# Pairing a minibinder with the edge of an acetyltransferase

The exposed edge of a β-sheet poses a double chemical problem. Its backbone offers hydrogen bonds that water already satisfies, and the side chains around it mix oily surface with charge, so a binder has to replace that water and accommodate both kinds of neighbour. Our site of this kind lay on an acetyltransferase (GNAT) domain-containing protein from Actinomycetes.

Target sequence: MGNVIGEAVLNEWDEDNESCSFRISFVPGAHGRGLGTEATRLIVGYGFEKLELHRVSLKVYAFNPRARRAYEKVGFAPEGVLRDALLWAGERVDAVVMSILAPEWFQHRGRPERAAVAR

Starting binder, 65 residues: MSLIERQKRVFKRNGIDRDFDEDDPDVKLVDILIERDGRKILISILESREDGKKRNVAVLIRELN

Every structure and every effect on binding here was computed by a prediction model, so take them as plausible estimates and not as measurements.

In the starting model, the binder's third strand paired with the target strand running from Asn3 to Leu10. Its first two strands covered the target helix bearing Leu35 through Tyr46, and its own helix reached target Glu7 and Arg23. A script chose the substitutions, always applying them to the best design so far.

## The strand pair and its surroundings

We began with R39K, on the binder's second strand. Versus the starting design, this mutant was predicted to be an equally good binder. Arginine had hydrogen-bonded to the backbone of target Ala30, whereas lysine found no lasting partner, suggesting that this bond was worth little.

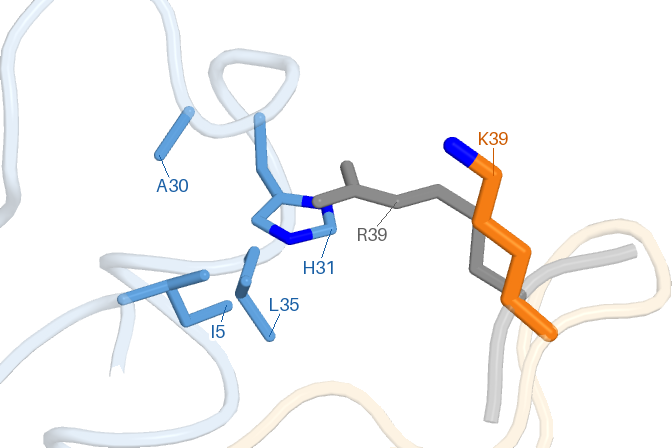
R39K near target Ala30, His31 and Leu35, with the old side chain gray, the new one orange and target residues blue. Dashes in these pictures mark polar contacts in a single prediction; the discussion ignores those that don't recur across predictions.

The binder bearing R62S, on the third strand, was predicted to perform like the start. Serine gave up a hydrogen bond to the backbone of target Met1 and only grazed Asn3 and Val4. Arginine's long reach seemed dispensable.

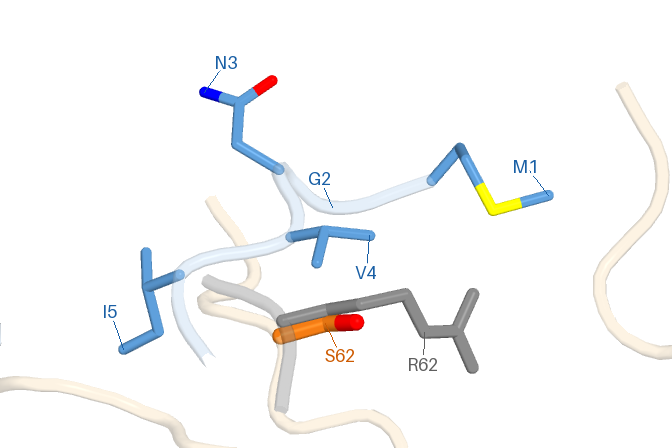
R62S beside target residues Met1 through Ile5.

Per the model, binding after V59N moved downward. Binder Val59 sat in the middle of the paired strand, against target Ala8 and Ile43. Asparagine kept those contacts and even added a hydrogen bond to the Ala8 backbone, but that probably did not repay the cost of stripping water from an amide among nonpolar neighbours.

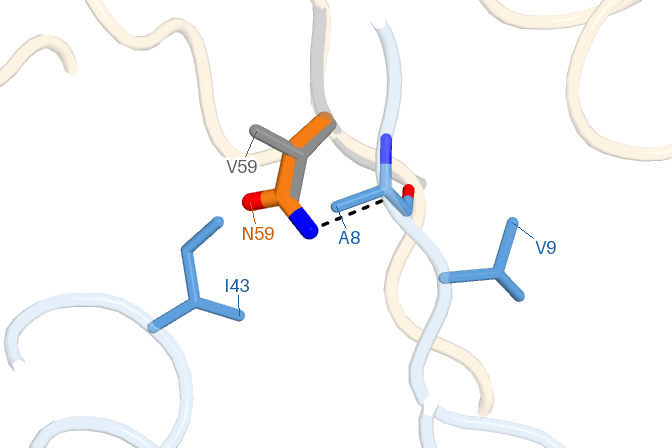
V59N with target Ala8, Val9 and Ile43.

Against the start, E63L was expected to bind equally well. At this end of the third strand, either residue paired with target Asn3 through the backbone and rested on Ile5. Some contacts elsewhere dropped away without evident cost.

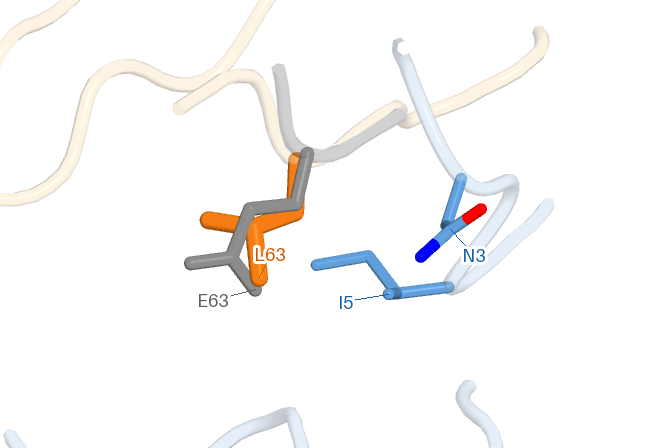
E63L next to target Asn3 and Ile5.

The binder bearing R13H, in the helix, matched the start in the predictions. A salt bridge to target Glu7 became a hydrogen bond, so a polar partner apparently sufficed.

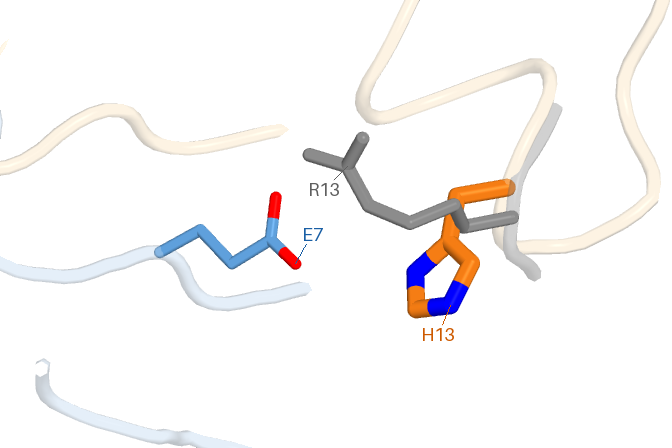
R13H facing target Glu7.

## The target helix and the ends of the sheet

Modelled binding after I34L moved neither up nor down. Both isomers lay against target Glu38 and Leu42 from the first strand, although nearby binder Arg36 lost its salt bridge to Glu38. The start remained the best design so far.

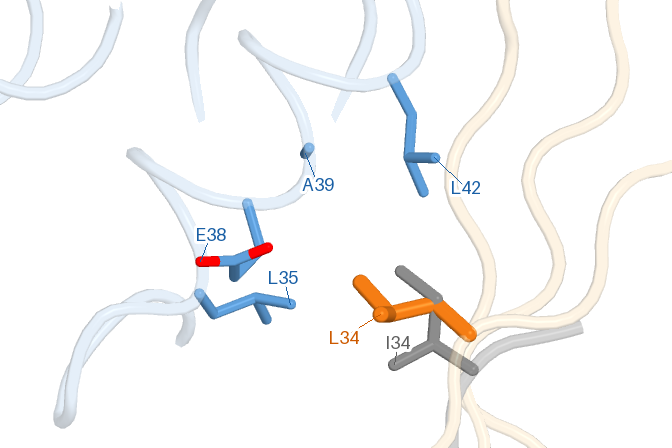
I34L against target Leu35, Glu38, Ala39 and Leu42.

The next mutant combined R36F with K54V, and it was predicted to be the stronger binder. On the first strand, Arg36 had made a salt bridge with target Glu38 and a hydrogen bond to the Arg33 backbone. Phenylalanine traded these for close contact along Arg33, Gly34, Leu35 and Glu38. On the third strand, valine settled against target Trp13, which lysine had only skimmed, and neighbouring binder Lys53 met target Glu15.

Valine favors strands and suits a nonpolar ring, but the substitutions arrived together, so neither could claim the credit. Both were carried forward.

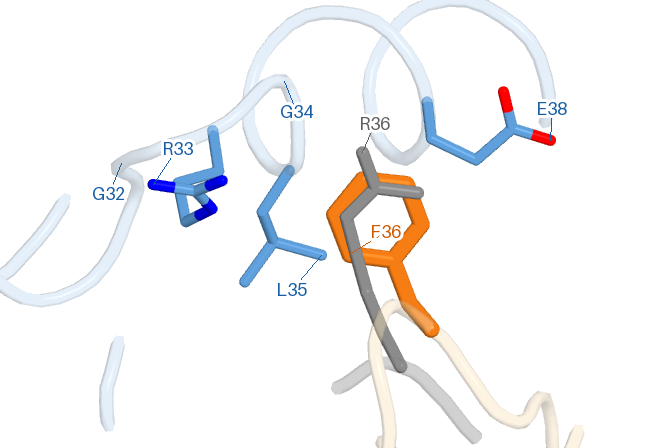
R36F among target Arg33, Gly34, Leu35 and Glu38.

On this new background, the binder bearing E63L was predicted to perform like the best design so far. Contacts with target Asn3 and Ile5 again survived, and the charge again seemed unnecessary.

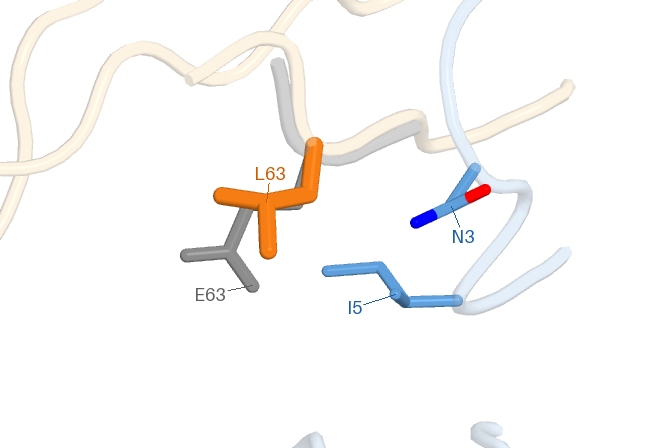
E63L alongside target Asn3 and Ile5.

Per the model, F36T left binding level. Threonine hardly reached target Leu35 and Glu38, so the ring's contacts looked inessential. The earlier gain may therefore have come from binder Val54, or from removing Arg36.

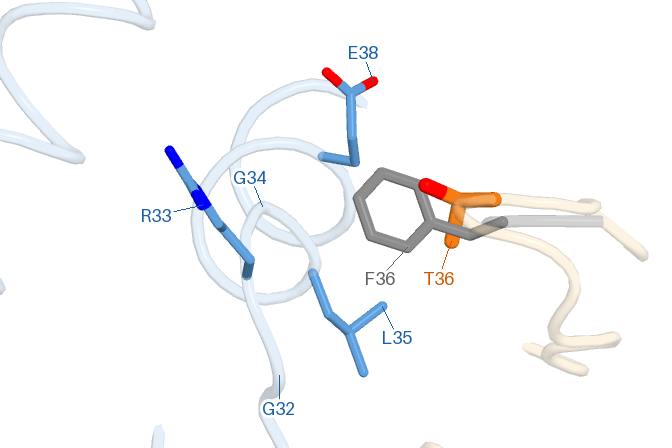
F36T near target Gly32 through Leu35, and Glu38.

Versus the best design so far, V10I with R62S was computed to bind about as well. In the binder's helix, the slightly larger isoleucine still leaned on target Glu7, while serine again loosened contact with the target's first residues.

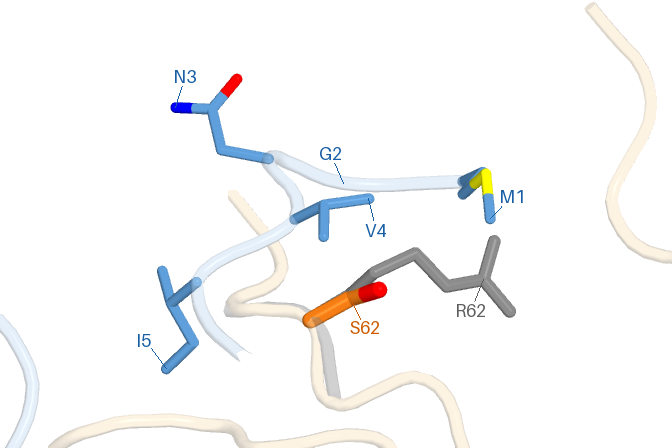
R62S opposite target Met1, Asn3 and Val4.

The binder bearing F36L also kept pace in the predictions. Leucine retained target Leu35 and Glu38 but let go of Arg33 and Gly34, another sign that this position did not need an aromatic ring. Binder Phe36 stayed.

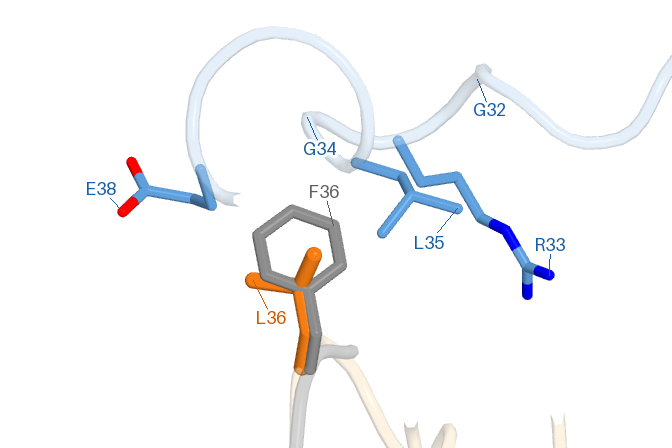
F36L with target Arg33, Gly34, Leu35 and Glu38.

## The face of the sheet

After I45W with E63D, modelled binding fell below that of the best design so far. On the second strand, tryptophan reached target Ile43 as well as Tyr46, but binder Val30 lost touch with Tyr46. Aspartate kept glutamate's contacts. Crowding by the large ring was a plausible cause, though neither substitution was tested alone.

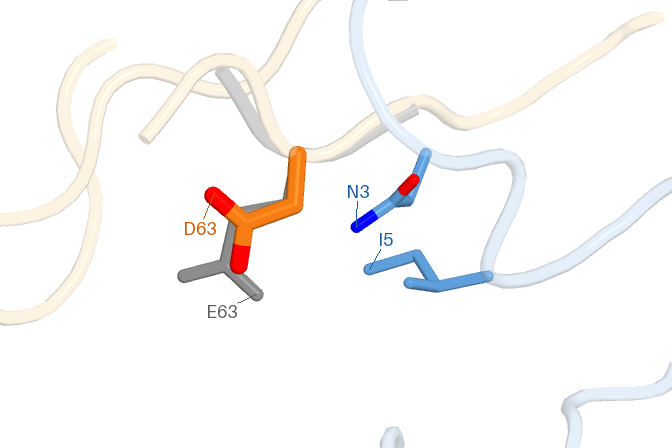
E63D beside target Asn3 and Ile5.

The mutant combining R39G and V59M was predicted to be the weaker binder. Glycine lost the bond to target Ala30, methionine extended to target Leu42, and binder Ile61 slipped off target Ile24. Because lysine had shed the same Ala30 bond harmlessly, methionine's bulk was a reasonable suspect, but glycine could also have destabilized its strand.

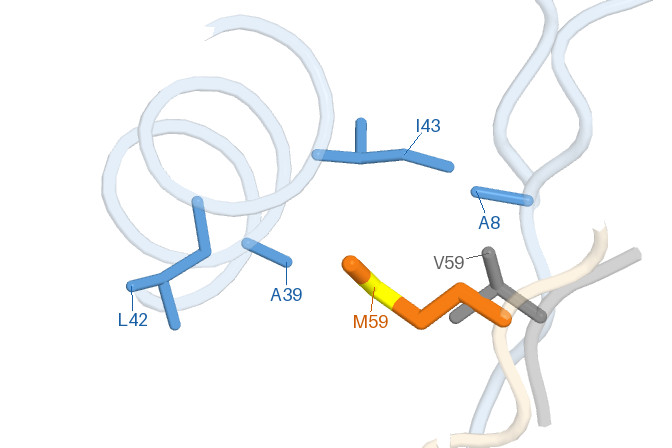
V59M among target Ala8, Ala39, Leu42 and Ile43.

The binder bearing I41F, on the second strand, was modelled as equal to the best design so far. Phenylalanine kept target Leu35 and added Ile5, while binder Val30 parted from target Tyr46. Perhaps gain and loss cancelled.

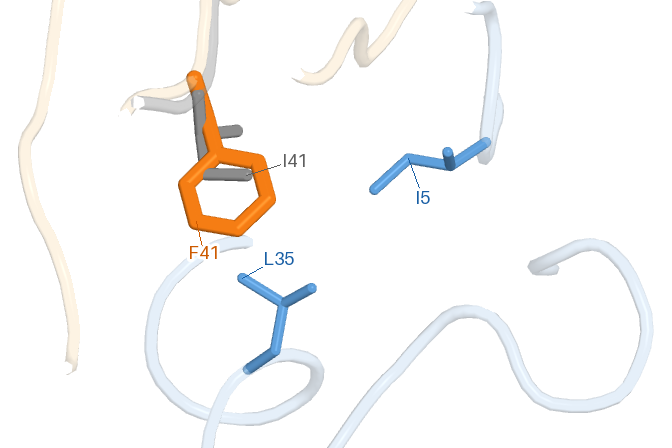
I41F with target Ile5 and Leu35.

Predicted binding after L42R with R62K held steady. Binder position 42 had no persistent target contact with either side chain. Lysine at 62 stayed against target Asn3 and Val4 without the bond to Met1, echoing the tolerance seen with serine.

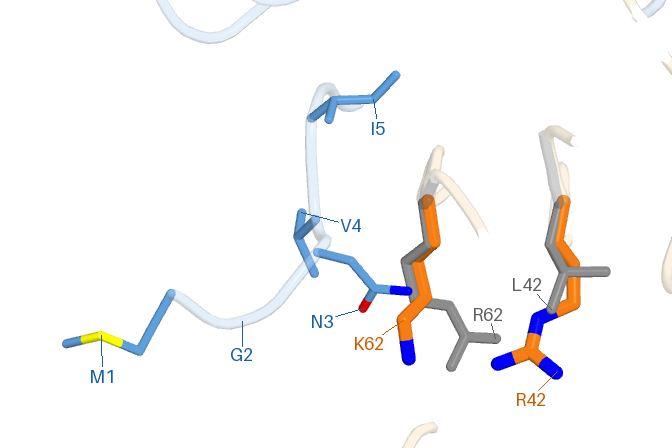
R62K and L42R, with target Met1 through Ile5.

## The periphery and the binder's helix

Versus the best design so far, S48L was predicted to be the stronger binder, and it was carried forward. Neither serine nor leucine at this second-strand position made steady contact with the target, so the contacts did not explain the result. An effect on the binder's own fold was one possibility.

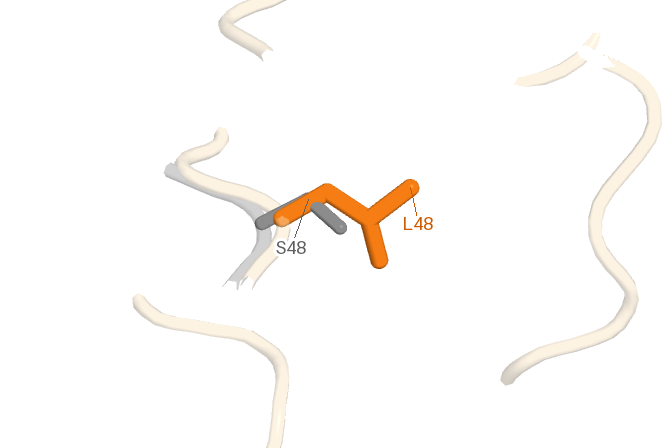
S48L, with no target residue near enough to draw.

The binder bearing L3V, early in the helix, was expected to perform like that updated design. Neither side chain engaged the target consistently, which fitted the lack of change.

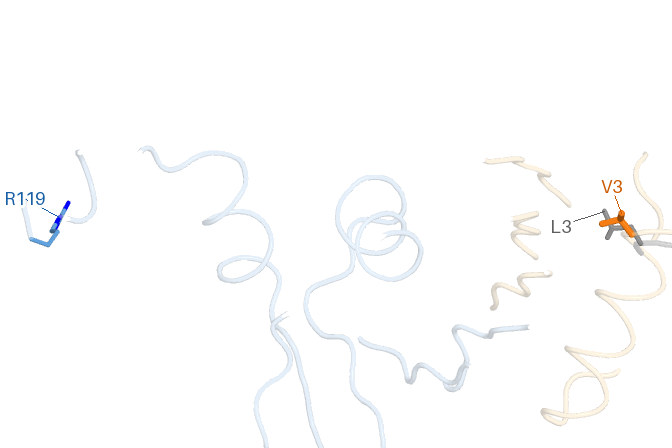
L3V with target Arg119.

Per the model, binding after Q7W moved upward, and this substitution was kept too. Neither glutamine nor tryptophan held on to the target, although binder Leu3 now met target Met1 and binder Arg62 left target Asn3. The ring may have adjusted how the helix sat, but the contacts gave no direct explanation.

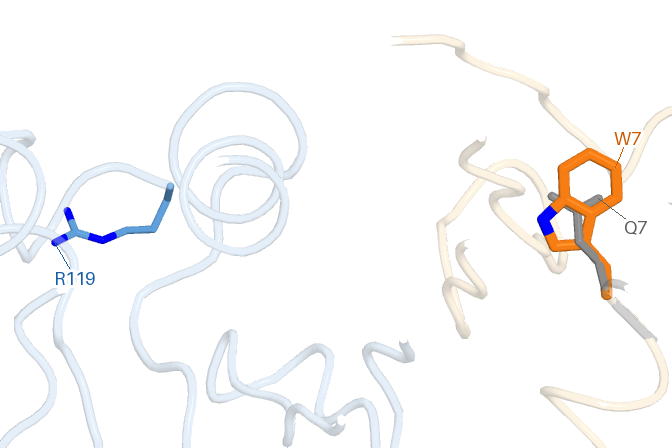
Q7W with target Arg119.

Compared with the best design so far, V10F was predicted to be a far weaker binder. Valine had rested on target Glu7, and phenylalanine reached Val9 as well. Meanwhile, binder Leu3 lost target Met1, and binder Ile43 shifted its contacts along the target helix. Since isoleucine had been tolerated earlier, the ring probably exceeded the available space and displaced the binder.

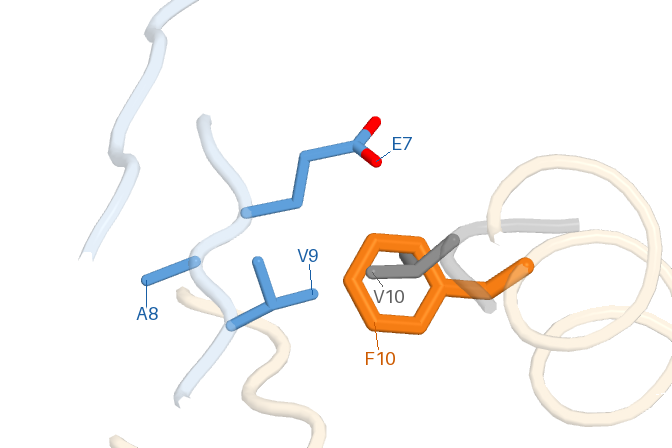
V10F against target Glu7, Ala8 and Val9.

## The whole interface

The best design overall carried Q7W, R36F, S48L and K54V. It ranked far above the start in predicted binding, and its interface was modelled with confidence.

Final sequence: MSLIERWKRVFKRNGIDRDFDEDDPDVKLVDILIEFDGRKILISILELREDGKVRNVAVLIRELN

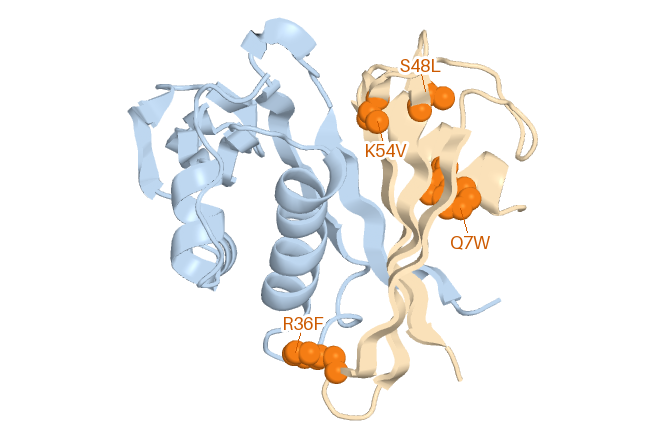
The final complex, with the target pale blue, the binder pale orange and side chains that differ from the start as orange spheres.

So what did this target want? The predictions favored a strand paired with its edge through binder Val57, Val59, Ile61 and Glu63, with a compact nonpolar side chain at 59. Alongside it, binder Val30, Ile34, Ile41, Ile43 and Ile45 supplied a hydrophobic face for the target helix. Opposite target Glu7, the favored designs had a small branched residue at binder position 10 and a polar partner at 13.

They also favored binder Val54 against target Trp13 together with an uncharged residue at 36, and Leu48 and Trp7 outside the direct contacts. Binder positions 39, 62 and 63 tolerated some variation. The choices to avoid, by these predictions, were an amide at 59, the pairs I45W with E63D and R39G with V59M, and above all a bulky ring at position 10.